# Designing a nanobody against a PABC domain-containing protein

The target is a PABC domain-containing protein from Bilateria.

Target sequence: GRTVGGMVPAPVIEPAVHIKGQEPLTPSMLAAAPLLEQKQLLGERLYPLIQALHPNLAGKITGMLLEIDNSELLHMLESPESLHAKVEEAVAVLQAHQAKETSPKK

Starting nanobody, numbered sequentially along the chain: QVQLVESGGGLVQAGGSLRLSCAASGFSIDIYGVHWYRQAPGKEREWVAAISYNGDKTHYADSVKGRFTISRDNAKNTVYLQMNSLKPEDTAVYYCNVIEWPGPSGLVAYWGQGTQVTVSA

All structures and binding effects described here are predicted by computer, and none has been measured.

## The CDR3 loop

What happens when p.Leu107Gly removes a side chain from the binder's CDR3? The modelled interaction gets weaker, so the starting design remains the baseline. Leu107 rests against target Leu36 and Gln40, and its backbone hydrogen-bonds to Gln40. Glycine holds no lasting contact, the pose shifts, and binder Ile99 loses target Lys39, suggesting that the leucine helps seat the loop.

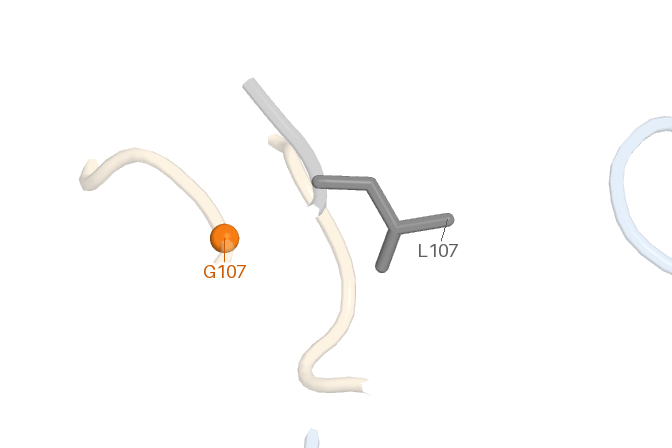
The binder's p.Leu107Gly site, with no target residue near enough to draw; close-ups show the old side chain in gray, the new in orange and target residues in blue. Dashes in these pictures mark polar contacts in a single prediction; some don't hold up in repeat predictions, and the text doesn't count them.

Does moving a side-chain branch with p.Ile99Leu matter? Predicted affinity is about the same, and Ile99 stays. Although the pose shifts, both isomers lie against target Leu36 and Lys39, so this patch seems to accept either hydrophobic shape.

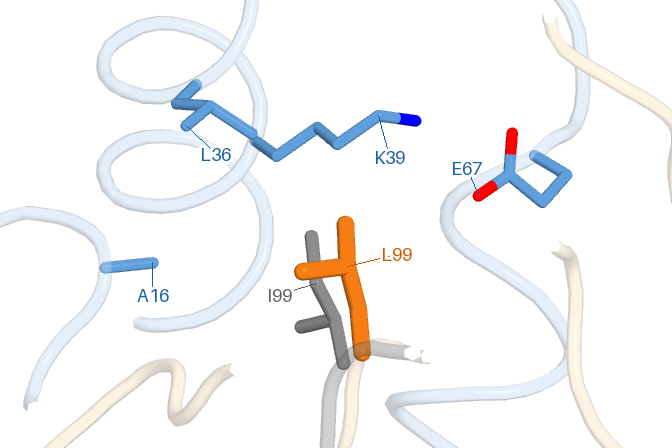
Binder mutation p.Ile99Leu with target Leu36, Lys39 and Glu67.

How does the loop respond to a negative charge from p.Gly103Asp? The predicted effect is neutral, and the mutation is set aside. Glycine and aspartate both merely graze target Tyr47, and the new carboxylate finds no partner.

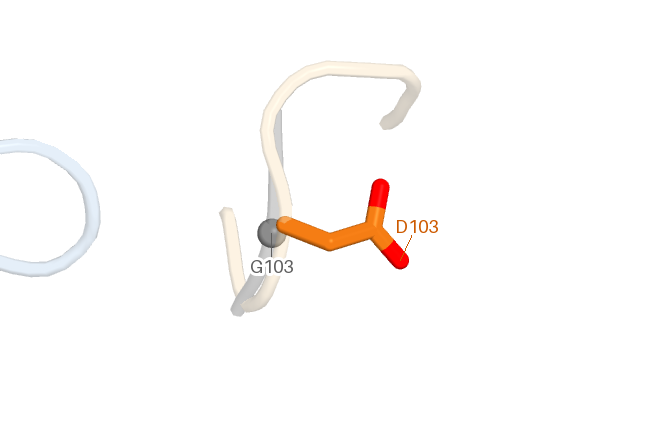
Binder mutation p.Gly103Asp, with no target residue in drawing range.

What does the bulkier, less flexible residue of p.Gly106Thr do? It leaves predicted binding much as it was and is not kept. A faint contact with target Gln40 disappears, as does binder Leu107's backbone hydrogen bond to it. Gains elsewhere, including a salt bridge from binder Lys57 to target Asp69, may compensate.

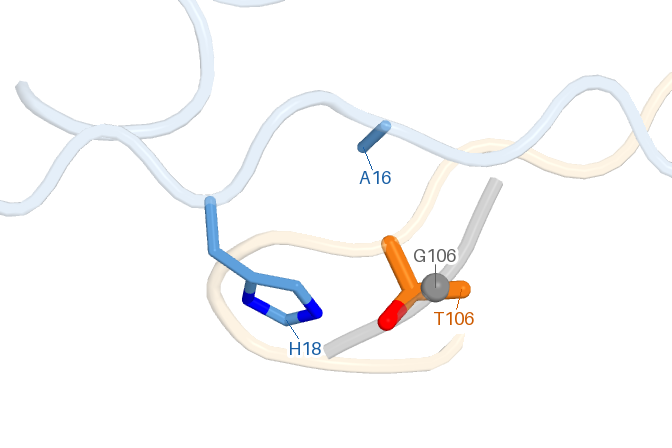
Binder mutation p.Gly106Thr with target Ala16 and His18.

And if p.Pro104Gly removes a rigid ring? The modelled interaction holds steady, and the baseline keeps proline. The ring lies against target Tyr47, which glycine hardly reaches, while binder Tyr37 gains contact with target Leu36. The proline contact appears dispensable.

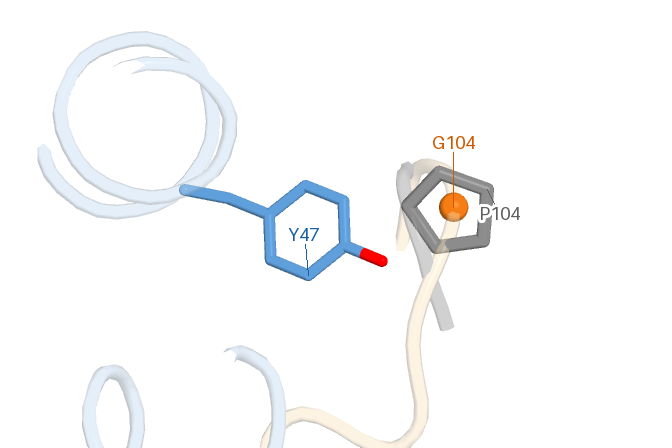
Binder mutation p.Pro104Gly beside target Tyr47.

How does the isomer swap p.Leu107Ile fare? Predicted affinity is essentially unchanged, so leucine stays. Isoleucine leans on target Lys39 in place of Leu36 and Gln40 but preserves the backbone hydrogen bond to Gln40. Unlike glycine, it apparently supplies enough nonpolar bulk to support the loop.

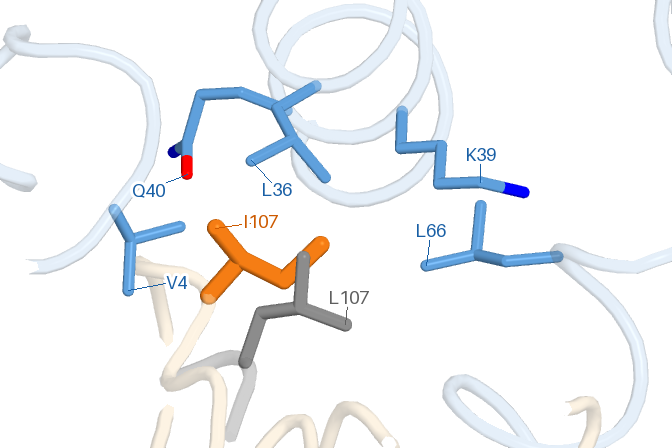
Binder mutation p.Leu107Ile with target Leu36, Lys39, Gln40 and Leu66.

## CDR2 and CDR1 around target Met64

What follows when p.Tyr53Trp enlarges an aromatic ring in CDR2? The mutation is predicted to improve binding, and this variant becomes the baseline. Tyrosine touches target Met64 and Val93, whereas tryptophan here touches only Met64. Elsewhere, binder Lys57 forms a salt bridge with target Asp69, and binder Leu107 reaches target Lys39. The broad indole may suit methionine's flexible, nonpolar side chain, though the local contacts alone do not explain the gain.

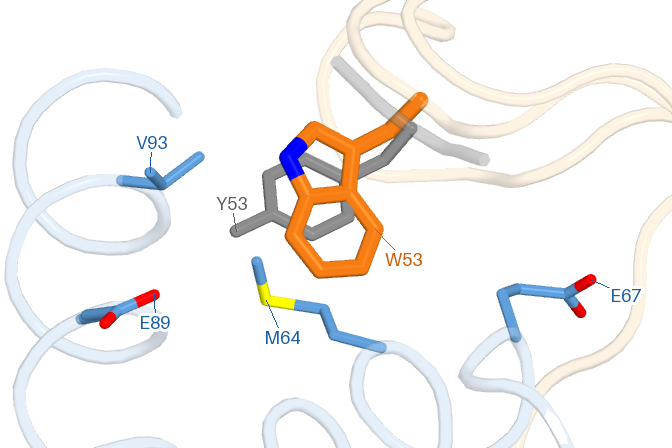
Binder mutation p.Tyr53Trp with target Met64, Glu67, Glu89 and Val93.

What does an aromatic ring do in CDR1, through p.Ile31Tyr? Its predicted effect is negative, and it is dropped. Ile31 sits among target Met64, Leu94 and His97, and tyrosine exchanges Met64 for Lys60. Salt bridges from binder Glu100 to target Lys60 and from binder Lys57 to target Asp69 vanish. The ring may be too large to fit without disturbing its neighbours.

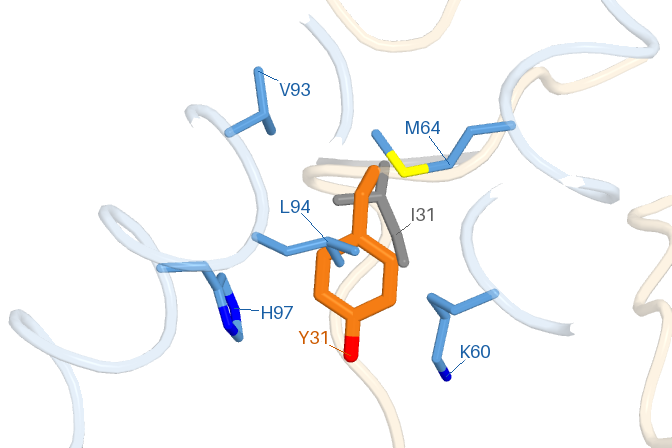
Binder mutation p.Ile31Tyr with target Lys60, Met64, Leu94 and His97.

What about trimming the same side chain with p.Ile31Val? Predicted affinity is lower, so isoleucine stays. Valine retains target Leu94 and His97 but falls short of Met64, and the same salt bridges disappear. Isoleucine's extra carbon probably helps fill this space.

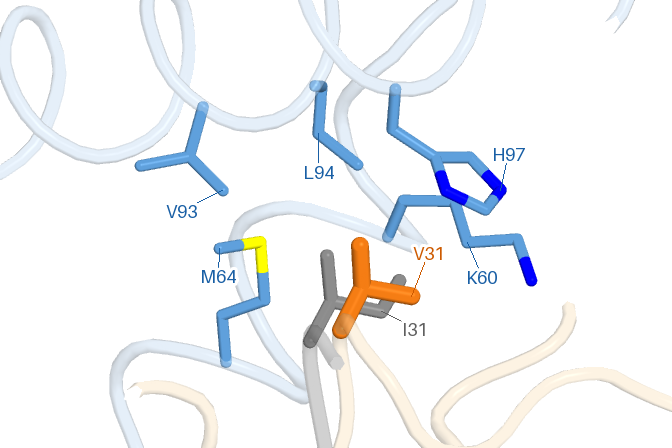
Binder mutation p.Ile31Val with target Lys60, Met64, Leu94 and His97.

## CDR1 and CDR3 along the target helices

Does p.Ser28Tyr alter CDR1's hold on the target? The modelled interaction is about as strong as before, and the baseline stands. Serine's backbone hydrogen bond to target Glu101 gives way to tyrosine resting on Lys100 and Glu101, apparently an even trade.

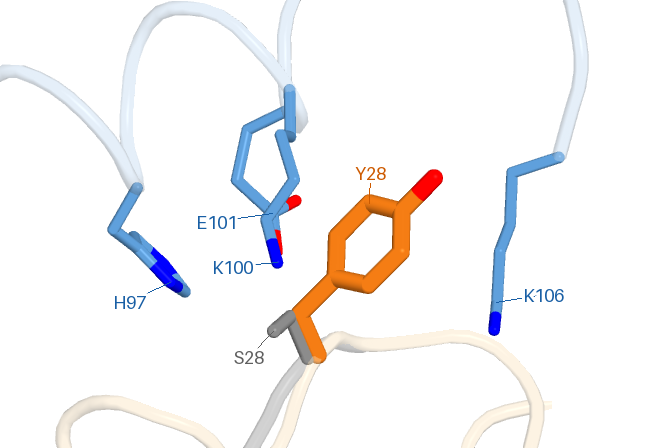
Binder mutation p.Ser28Tyr with target His97, Lys100 and Glu101.

How does CDR3 take to the polar amide of p.Leu107Gln? Predicted affinity is far lower, and the variant is discarded. In this baseline, leucine contacts target Leu36, Lys39 and Gln40. Glutamine keeps the Gln40 contacts and adds hydrogen bonds to Gln40 and the Leu36 backbone, but the pose shifts and binder Ile99 loses target Lys39 and Leu66. The new bonds probably cannot repay the lost hydrophobic packing and the cost of stripping water from an amide.

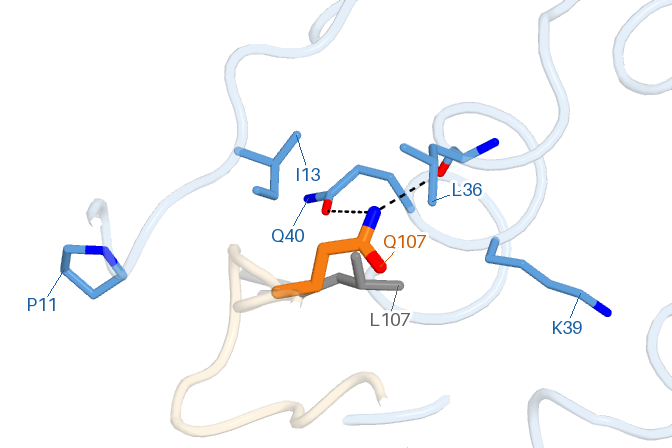
Binder mutation p.Leu107Gln with target Leu36, Lys39 and Gln40.

What comes of adding a phenyl ring with p.Gly103Phe? The predicted effect is neutral, so glycine remains. Where glycine brushes target Tyr47, phenylalanine finds no stable contact. Like aspartate before it, the side chain seems to have little to engage.

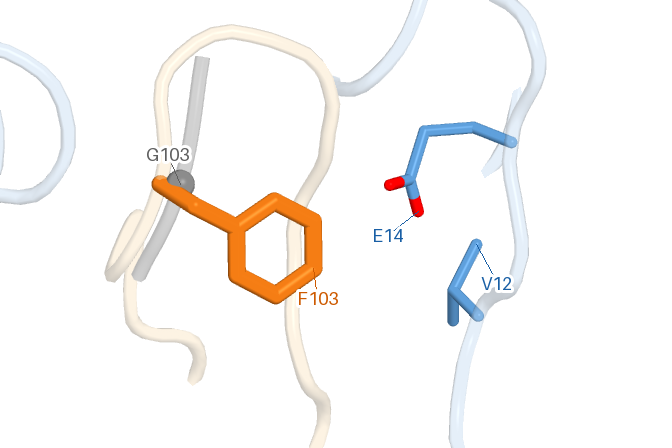
Binder mutation p.Gly103Phe with target Val12 and Glu14.

Back in CDR1, how does p.Ser28Ile compare with the baseline? The modelled interaction gets stronger, and Ile28 is carried forward alongside Trp53. Isoleucine gives up the backbone hydrogen bond to target Glu101 but lies against His97, Lys100 and Glu101. Tyrosine makes no such contact with His97, so a compact, branched side chain may fit this helix face better. The gain comes despite losing the salt bridge between binder Lys57 and target Asp69.

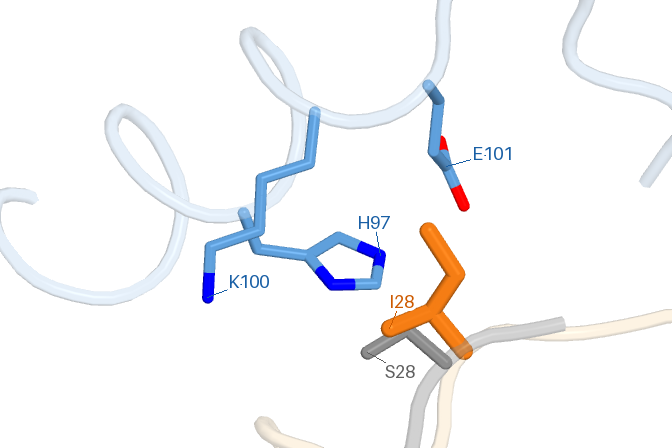
Binder mutation p.Ser28Ile with target His97, Lys100 and Glu101.

Does p.Tyr110Leu, at the end of CDR3, make a difference? Predicted affinity hardly moves, and tyrosine is retained. Neither residue contacts the target consistently. The neighbouring binder Trp111 loses its contact with target Leu36 at no evident cost.

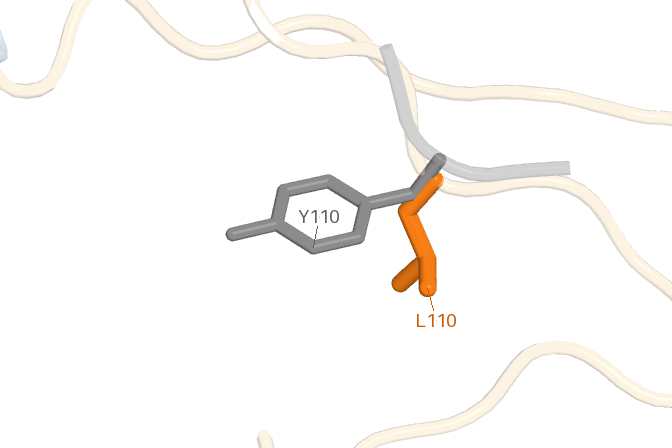
Binder mutation p.Tyr110Leu, with no target residue in drawing range.

## The rim of the interface and the CDR1 patch

What happens when p.Asn54Phe replaces a CDR2 amide with a ring? The predicted effect is positive, and Phe54 joins the baseline. Asparagine has no steady partner, while phenylalanine settles against target Glu67 and Ile68, where a helix runs into a loop. Binder Trp53 gains contact with target Glu67 and a hydrogen bond to the Met64 backbone, and binder Lys57 regains its salt bridge, though binder Ile31 loses target Leu94. Newly buried nonpolar surface and a better-seated tryptophan plausibly both contribute.

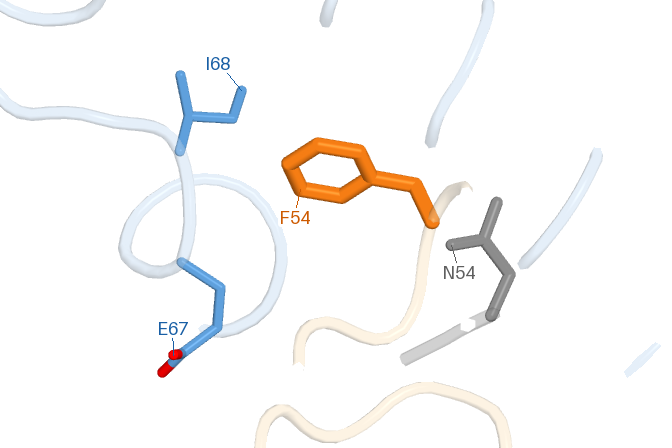
Binder mutation p.Asn54Phe with target Glu67 and Ile68.

How does extra hydrophobic bulk from p.Ala109Leu play out in CDR3? It is predicted to impair binding, so alanine stays. Alanine only skims target Leu36, whereas leucine packs against it, and nothing is lost elsewhere. The contacts do not explain this result.

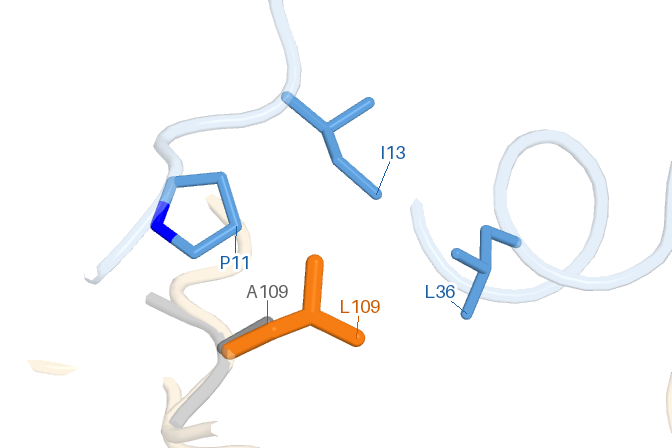
Binder mutation p.Ala109Leu with target Pro11, Ile13 and Leu36.

Does a longer polar side chain, from p.Ser105Gln, change anything? The modelled interaction stays level, and the mutation is left out. Both residues make only glancing contact with target Gln40, so the added reach yields no new bond.

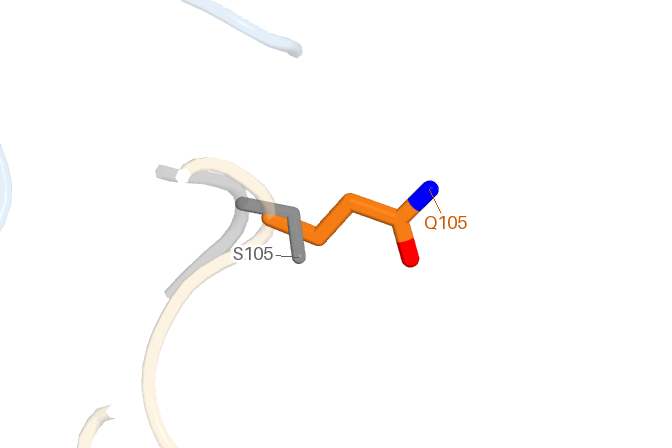
Binder mutation p.Ser105Gln, with no target residue in drawing range.

What if p.Asp30Val exchanges a CDR1 charge for a nonpolar group? Predicted affinity is lower, and the baseline keeps Asp30. Aspartate hydrogen-bonds to target His97 and forms a salt bridge with Lys100. Valine still touches His97 but can make neither bond, which probably accounts for the decline. Binder Ile28 also loses target Glu101, and binder Lys57 loses target Asp69.

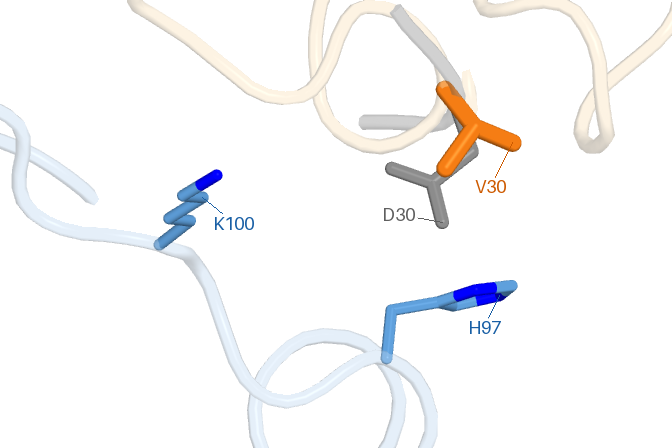
Binder mutation p.Asp30Val with target His97 and Lys100.

How does a small hydroxyl side chain do next door, in p.Ile31Ser? The modelled interaction gets weaker, and isoleucine is retained. Serine keeps target Met64 and hydrogen-bonds to Lys60, but loses His97. Binder Asp30 also loses its hydrogen bond to target His97, and binder Ile28 its contact with target Lys100, suggesting that Ile31 helps position the surrounding loop.

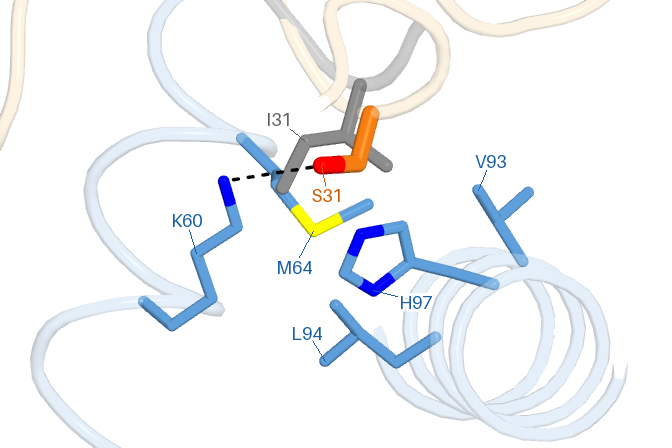
Binder mutation p.Ile31Ser with target Lys60, Met64, Leu94 and His97.

## The whole interface

The best design is p.Ser28Ile/p.Tyr53Trp/p.Asn54Phe. Its predicted affinity is far higher than that of the starting nanobody, and its interface is modelled with confidence.

Final sequence: QVQLVESGGGLVQAGGSLRLSCAASGFIIDIYGVHWYRQAPGKEREWVAAISWFGDKTHYADSVKGRFTISRDNAKNTVYLQMNSLKPEDTAVYYCNVIEWPGPSGLVAYWGQGTQVTVSA

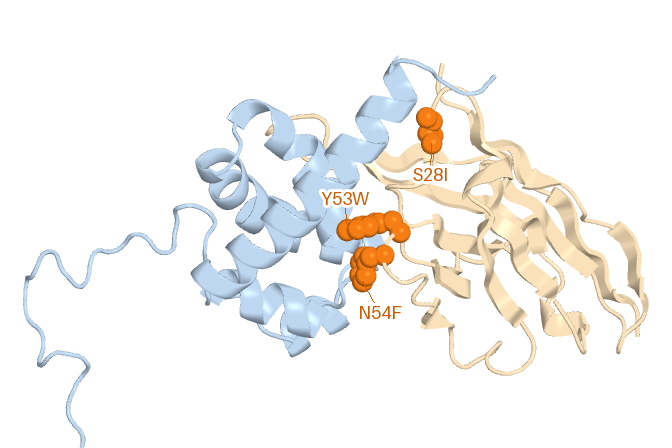
The final complex, with the target in pale blue, the binder in pale orange and the side chains that differ from the start as orange spheres.

In the binder's CDR1, the predictions favor isoleucine at 28 against target His97, Lys100 and Glu101, and aspartate at 30 to bond with His97 and Lys100. They also favor isoleucine at 31, the only residue tried there that spans both target Met64 and His97. In CDR2, they favor large aromatics, with Trp53 over target Met64, Glu67, Ala90 and Val93, and Phe54 against target Glu67 and Ile68.

In CDR3, the predictions favor a branched hydrophobic residue at 107 near target Lys39 and Gln40, and accept isoleucine or leucine at 99. Binder Trp101 spreads across the target helices bearing Gln40, Tyr47, Thr62 and Leu66, while binder Tyr32 and Glu100 bond with target Lys60. These look worth preserving, although no variant tests them.

The changes tried at binder positions 103 to 106 and 110 bring no predicted benefit. The changes to avoid are glycine or especially glutamine at 107, tyrosine, valine or serine at 31, valine at 30, and leucine at 109. Overall, the predictions favor well-fitted nonpolar packing with Asp30's charge pairing intact, and disfavor trading that packing for new hydrogen bonds.